The target was the mycothiol-dependent maleylpyruvate isomerase metal-binding domain-containing protein from Actinomycetes.

Target sequence: MEIFDALDGAVTSTAGIIKTVRPDQLDATTPCTQWDVRTLLNHLVGTLWLGEALFTDSAPRHPMPPGGLPGTDLVGDDPATAYATASAALLAAARVGDTLTRLHTTPLGDMPGPALAGLTTLDILVHGWDLATATGQPTVLDEDLASHVLAFAGQAITDDFRGTAIGPALPVAATAPVTDRLVGFLGRQP

Starting minibinder sequence: MTKEERLKKLRKALSMLRKYKKKKGKSPGTEDMAYYFLDFMMDLPVEDFDEEEKKEFEEYLEE

This is the structural model for those sequences.
Amino acid sequence: MEIFDALDGAVTSTAGIIKTVRPDQLDATTPCTQWDVRTLLNHLVGTLWLGEALFTDSAPRHPMPPGGLPGTDLVGDDPATAYATASAALLAAARVGDTLTRLHTTPLGDMPGPALAGLTTLDILVHGWDLATATGQPTVLDEDLASHVLAFAGQAITDDFRGTAIGPALPVAATAPVTDRLVGFLGRQP
Amino acid sequence: MTKEERLKKLRKALSMLRKYKKKKGKSPGTEDMAYYFLDFMMDLPVEDFDEEEKKEFEEYLEE
Repeated sequence: MEIFDALDGAVTSTAGIIKTVRPDQLDATTPCTQWDVRTLLNHLVGTLWLGEALFTDSAPRHPMPPGGLPGTDLVGDDPATAYATASAALLAAARVGDTLTRLHTTPLGDMPGPALAGLTTLDILVHGWDLATATGQPTVLDEDLASHVLAFAGQAITDDFRGTAIGPALPVAATAPVTDRLVGFLGRQP
Repeated sequence: MTKEERLKKLRKALSMLRKYKKKKGKSPGTEDMAYYFLDFMMDLPVEDFDEEEKKEFEEYLEE
């Protein structure tokens, strides 16, 4: 699977899930146990703007006020539009010039374009799974896409990295569906 | 998360942000990125900081 095909696939997969989220589900808990659905949606949209900025070596378009999550809700009453806008910006930024051949300066360190694209794809796809789980939607991800992301995660997610936003892997059988192996590797209960 | 674990996580994040700032230079954009990184990547929203955490972050911002 090509790197940009995987990124596009993750964006499309999560867009379909967000389109089905209802307003009465915004207070539901998610597998990110500190966040309800609204908070997770705001986090995801924020990381799309972050990804755009990292690919373009620029400041994020949505400045963060002091105090963390914005006093302004990035998703407001229309999470699908907020996501579509941010993800379109991310996809455009990822394709500008020779982003895959460049080294990008990030807070996580200098990254080759493929690594930045892989982490972005992983974040989008797995948070899509979190949203589907929280809203009672089907949680089976596209097999080729989930396999691509799991292979990347196995190389990229070290024990040192798990001390940040990702907790310890949960045990999942090697014969389990690839979705379950992916989300278990990332500390989620399938 | 205990207070000690939270401070260890913050200090790890600030170490990473110092390396980033050294390469990018001090600017409003570097400061905006620090808020993004702490909140969205490290799950350390600045609005939840106590006085010690605020002091350490303020020192980072002024460096």

All structures, and all judgments of whether a mutation helped or hurt binding, were computed rather than measured.

## Variant 1: D39L/D43W/P45N

In the starting design, which served as the template, binder D43 hydrogen-bonded to target Q34, binder D39 grazed target M64 and G68, and binder P45 had no lasting contact. D39L/D43W/P45N was expected to weaken binding. No reliable bound structure emerged. Losing the aspartate's hydrogen bond may have contributed, but the three mutations could not be separated.

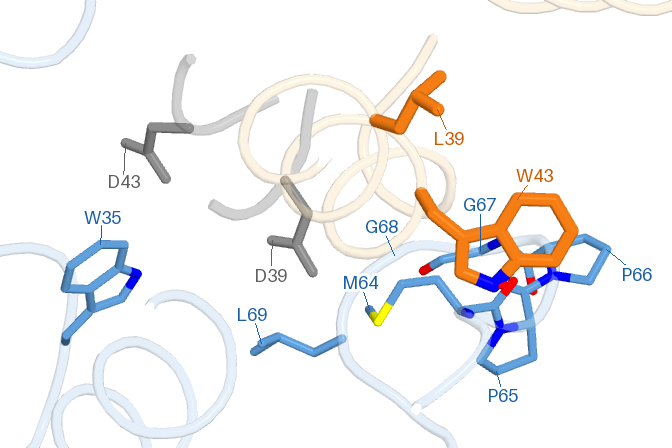
D43W and D39L overlaid on the template's pose, with old side chains gray, new ones orange and target residues, including W35, M64 and G68, blue. In every panel, a dashed line is a polar contact in that particular model; some don't hold up in repeat predictions, and the text doesn't count them.

## Variant 2: P45I

P45I replaced only the proline, which lay in the loop after the binder's helix 2 without steadily touching the target. In its presence, predicted binding appeared greatly diminished. The binder could not be placed with confidence, so contacts offered no explanation. Proline restricts the backbone and may have held this loop in shape.

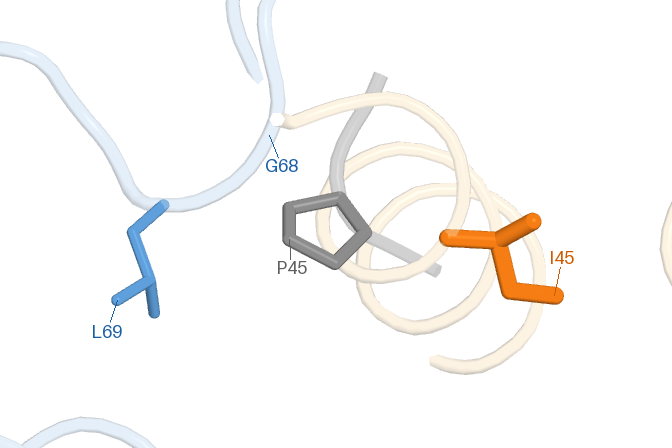
P45I overlaid on the template's pose, with target G68 and L69.

## Variant 3: M42Q

Binder M42, at the end of helix 2, rested against target T164. The modelled interaction of the M42Q variant lost much of its strength against the template. Its placement was uncertain. Glutamine is about as long as methionine but polar, so the loss suggested that a nonpolar surface was useful here.

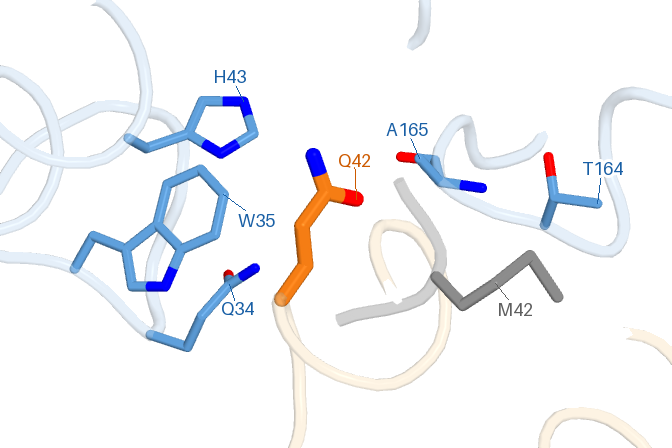
M42Q overlaid on the template's pose, with target Q34, T164 and A165.

## Variant 4: K9R/Y20R/V46M

On the binder's helix 1, K9 brushed target G163 and T164, and Y20 lay along target T105, T106 and P107. Binder V46 touched target G67. Introducing K9R/Y20R/V46M gave far looser predicted binding, with no dependable pose. Arginine may have been a poor substitute for an aromatic ring lying against proline, although Y20R was not tested alone.

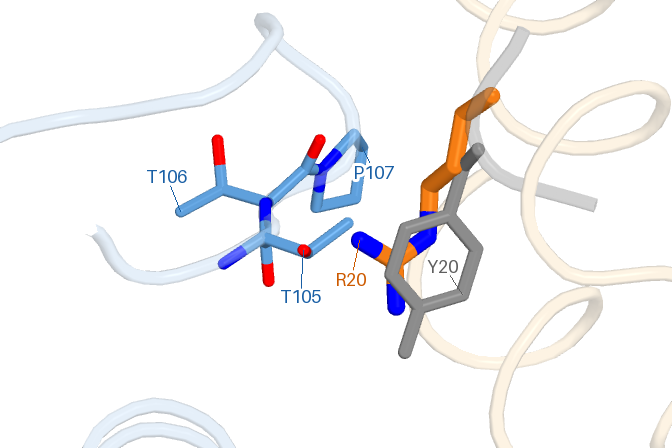
Y20R beside target T105, T106 and P107.

## Variant 5: M16I

The next mutation was M16I, at a helix 1 methionine that leaned on target L108. Predicted affinity worsened sharply, and no convincing complex formed. Both residues are hydrophobic, so shape probably mattered: isoleucine branches close to the backbone and lacks methionine's flexible reach.

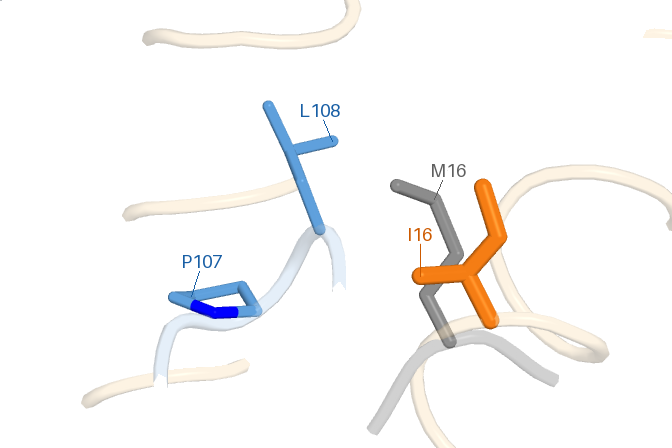
M16I beside target P107 and L108.

## Variant 6: Y20R/Y35F/M42T

Binder Y20 covered target T105 to P107, binder Y35 met target M64 and P66, and binder M42 met target T164. Y20R/Y35F/M42T was expected to weaken binding severely. The new contacts could not be established. Both variants carrying Y20R had fared badly, as had both with a polar, nonaromatic residue at 42, so either mutation was a plausible cause, and Y35F could not be cleared.

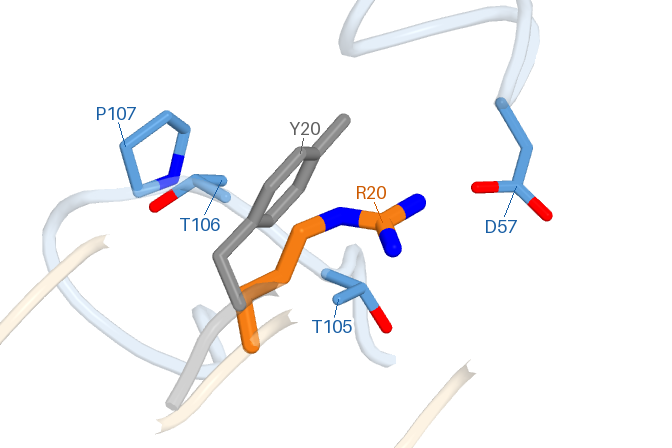
Y20R overlaid on the template's pose, with target D57 and T105 to P107.

## Variant 7: M16F/Y35F/D43E

These mutations altered the binder's contacts from M16 to target L108, from Y35 to target M64 and P66, and from D43 to target Q34. With M16F/Y35F/D43E present, computed binding appeared much reduced, and the pose was unresolved. A rigid ring at 16 might have fitted poorly, or the longer acid at 43 might have misplaced a hydrogen bond. Even mutations within a chemical class can be costly together.

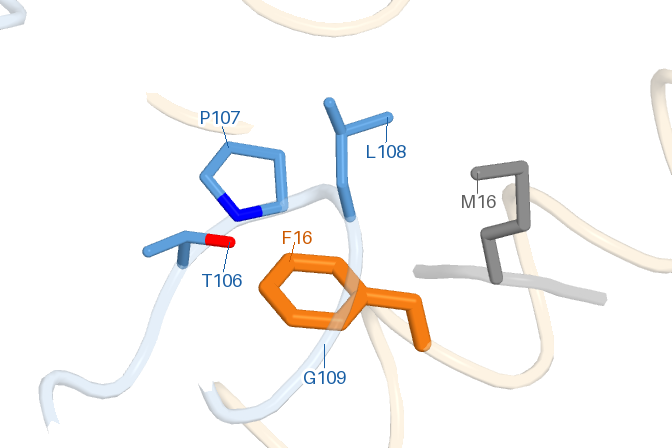
M16F beside target T106, P107, L108 and G109.

## Variant 8: Y20F/D32Y/M42Y

Binder D32, early in helix 2, touched only target P63, while binder Y20 lay on target T105 to P107 and binder M42 on target T164. The modelled interaction of the Y20F/D32Y/M42Y variant gained strength, and it became the template.

Binder Y32 spread across target P60, H62 and M64 and hydrogen-bonded to the backbone of the latter two. Binder F20 and Y42 kept their predecessors' partners. Elsewhere, binder K23 stopped packing against target D110, and binder K24 lost its salt bridge to target D57. Tyrosine at 32, offering both a broad ring and a hydroxyl, was the likeliest source of the gain, though no variant isolated it.

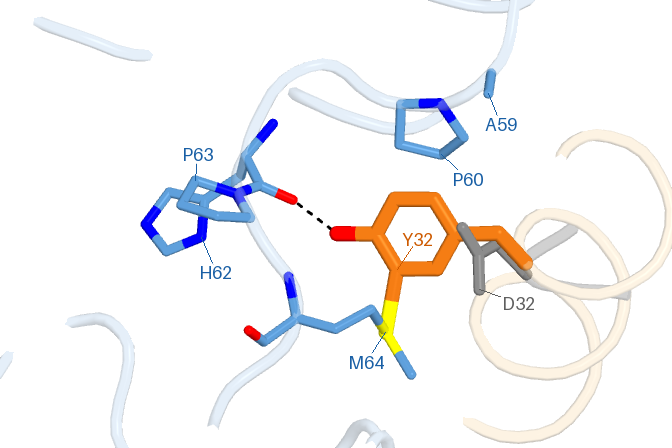
D32Y beside target P60, H62, P63 and M64.

## Variant 9: Y35F/F40S

In the new template, binder Y35 touched target M64. Binder F40 sat against target H43, G46 and T47, with its backbone hydrogen-bonded to that histidine. Introducing Y35F/F40S led to much looser predicted binding and no trustworthy pose. Serine was probably too small and polar to cover this part of the target helix, although removing the hydroxyl at 35 may also have hurt.

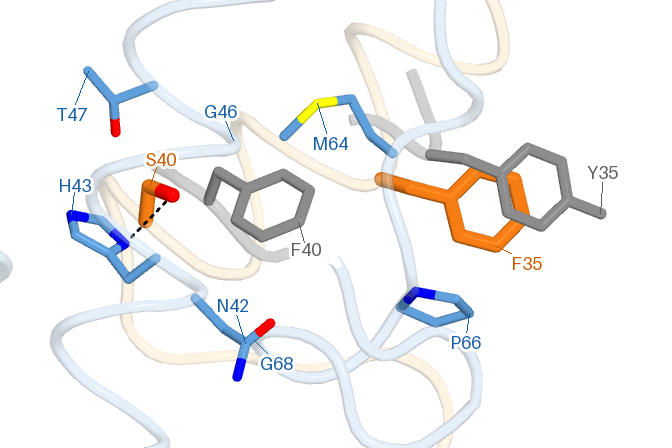
F40S and Y35F with target H43, G46, T47 and M64.

## Variant 10: R18K/F40Q/M41F

Next came R18K/F40Q/M41F. Binder R18 had no stable partner, binder F40 lay on target H43, G46 and T47, and binder M41 skimmed target L50 and L108. Predicted affinity fell steeply.

The binder adopted a different pose. Its Q40 hydrogen-bonded to target Q34 and, backbone to backbone, to target A165. Its F41 met target L108 and A165, while its K18 remained unengaged. A polar residue at 40 may have released the binder from the target helix, and the new hydrogen bonds evidently did not compensate.

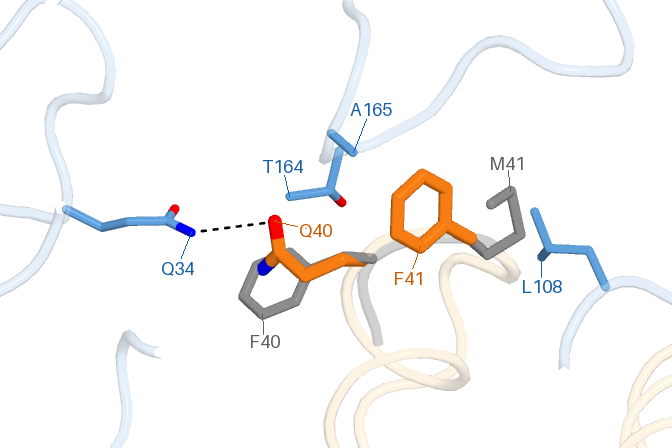
F40Q and M41F with target Q34, L108, T164 and A165, the template overlaid on the new pose.

## Variant 11: F20Y/D39W

Binder F20 rested on target T105 to P107, and binder D39 now touched target P70. F20Y/D39W was expected to improve binding, and both mutations were carried forward.

The restored Y20 kept the same partners, while binder W39 reached target H43 and T72. Binder D43 lost its hydrogen bond to target Q34. The large tryptophan ring probably supplied packing that aspartate could not, but a contribution from F20Y remained possible.

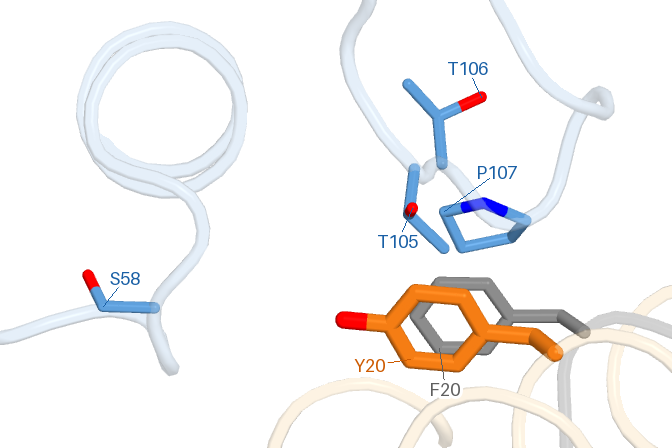
F20Y beside target S58, T105, T106 and P107.

## Variant 12: Y20F/M33F/D43E

Binder M33 nestled among target L50, L54, P60 and P107. Binder D43 now hydrogen-bonded to target W35 and H43, and binder Y20 still covered target T105 to P107. In the presence of Y20F/M33F/D43E, predicted binding appeared greatly diminished.

Binder F20 and F33 retained the old contacts, with F33 adding target A53. However, binder E43 only grazed target Q34 and A165, and binder L17 lost touch with target P107. The missing hydrogen bonds at 43, or crowding by the ring at 33, could have explained the decline.

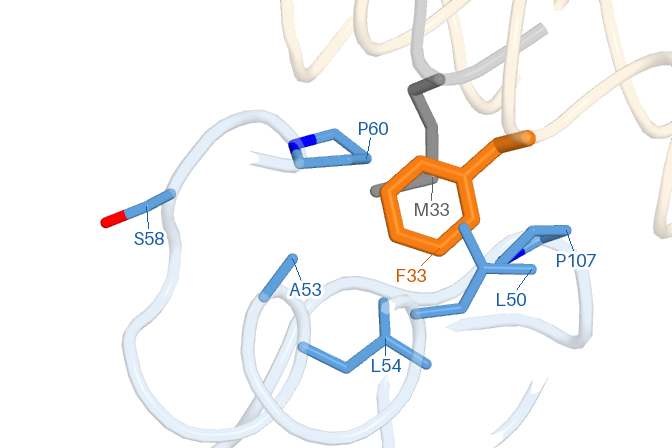
M33F among target L50, A53, L54, P60 and P107.

## Variant 13: F37Y

Binder F37, in helix 2, pressed against target P107 and L108. The modelled interaction of the F37Y variant was far weaker than the template's. Tyrosine kept both partners and binder K12 gained a salt bridge to target D160, but binder M41 lost contact with target L50. These changes hardly explained so large a drop. One possibility was the cost of burying a hydroxyl against nonpolar residues.

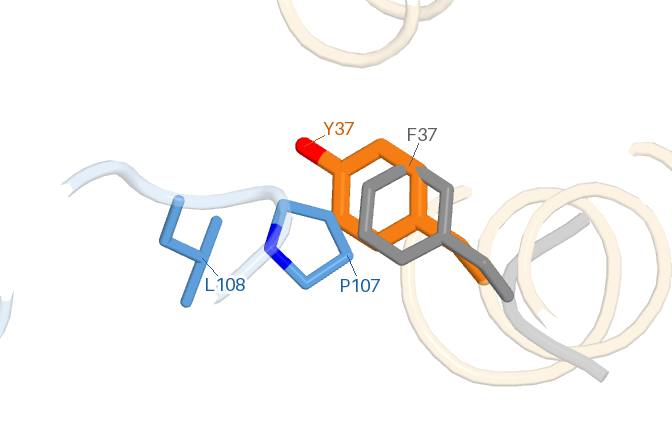
F37Y beside target P107 and L108.

## Variant 14: F40L

In this template, binder F40 contacted target H43, G46, M64 and L74. Introducing F40L gave tighter predicted binding, and the variant became the template.

Leucine settled along the target helix at H43, G46, T47 and L50. Binder W39 gained contact with target G46, while binder M41 left target L50. Unlike serine or glutamine, leucine kept the position hydrophobic, and it may have fitted the helix better than phenylalanine while leaving room for the neighboring tryptophan.

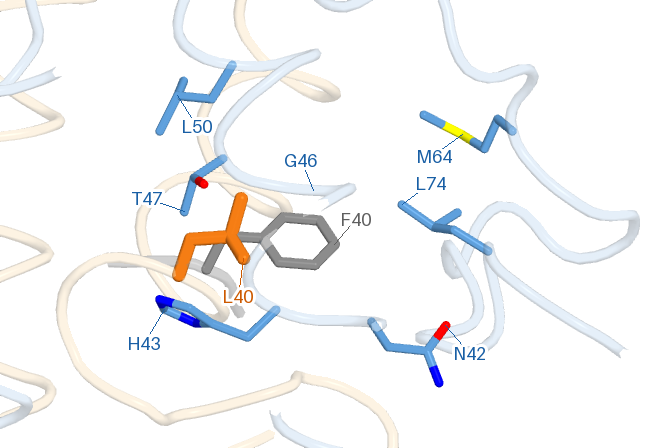
F40L with target H43, G46, T47, L50, M64 and L74.

## Variant 15: W39E

W39E replaced the binder tryptophan that now spanned target N42, G46, T72 and L74. Predicted affinity worsened greatly. Glutamate touched only target L69, and binder E47 lost its hydrogen bond to target T72. This single mutation supported the inference that the site suited a broad aromatic surface better than an acid.

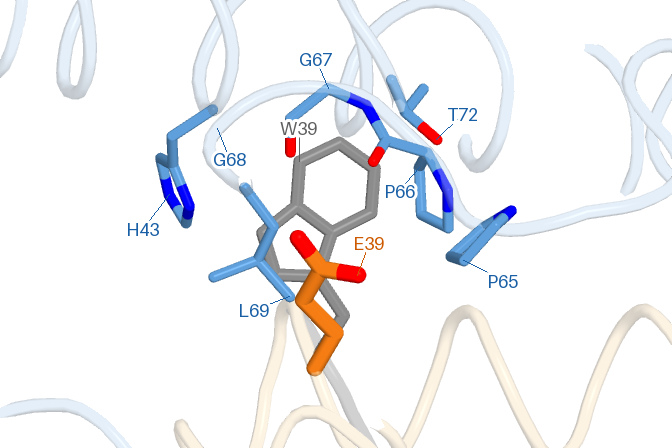
W39E with target H43, L69 and T72.

## Variant 16: L40H/P45Y

Binder L40 lay against target H43, G46, T47 and L50, while binder P45 just reached target T72. L40H/P45Y was expected to weaken binding greatly.

The pose shifted, with binder H40 meeting target W35 and H43 and binder Y45 hydrogen-bonding to the backbone of target G163. Binder Y20, S27 and P28 gained contacts, but binder K23 lost its salt bridge to target D110 and binder K24 let go of target D57 and T105. Either the more polar residue at 40 or the loss of proline could have unsettled the fit.

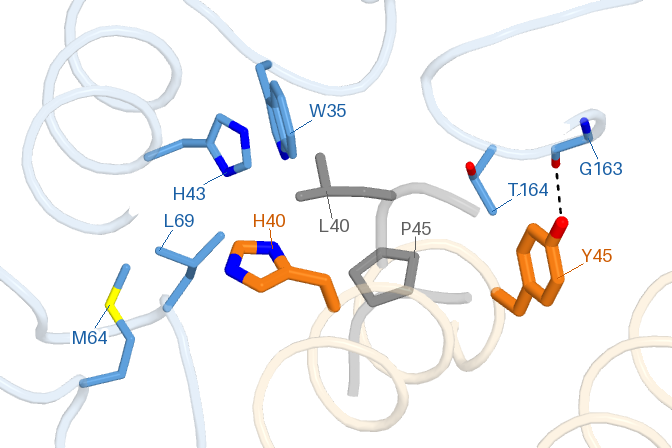
L40H and P45Y with target W35, H43 and G163, the template overlaid on the new pose.

## The final design

The best design was variant 14, which carried D32Y/D39W/F40L/M42Y and was predicted to bind far better than the start.

Final sequence: MTKEERLKKLRKALSMLRKYKKKKGKSPGTEYMAYYFLWLMYDLPVEDFDEEEKKEFEEYLEE

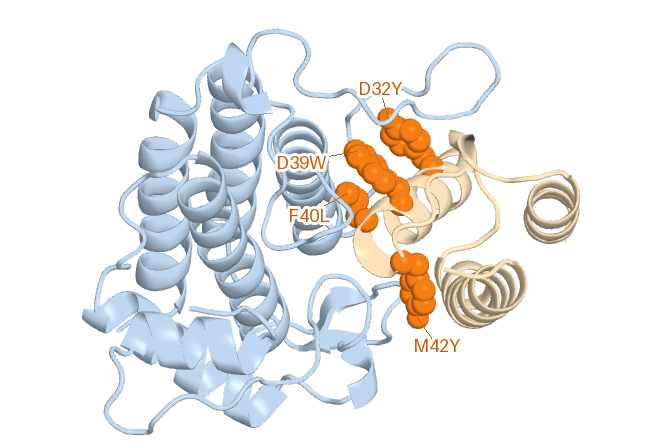
The final complex, with the target pale blue, the binder pale orange and the side chains that differ from the start as orange spheres.

The predictions favored a largely hydrophobic face on the binder's helix 2. Tyrosine at 32 combined packing with backbone hydrogen bonds along the target's P60 to M64 loop, tryptophan at 39 bridged target N42 and G46 to T72 and L74, and leucine at 40 fitted the helix around target G46. Binder Y36 lay between these patches but was never varied. Tyrosine at 42 was retained without a clear final contact, so its value remained uncertain.

Around target T105 to L108, the predictions favored keeping binder M16, M33 and F37, with an aromatic ring at 20. Polar contacts completed the interface, joining binder K23 to target D110, binder Y35 to the backbone of target G68, binder D43 to target W35, and binder E47 to target T72.

The clearest things to avoid were isoleucine at 16 or 45, an added hydroxyl at 37, an acid at 39 and glutamine at 42. Polar residues at 40, arginine at 20, phenylalanine at 35 and replacements for binder D43 were also disfavored, although only ever in combination with other mutations.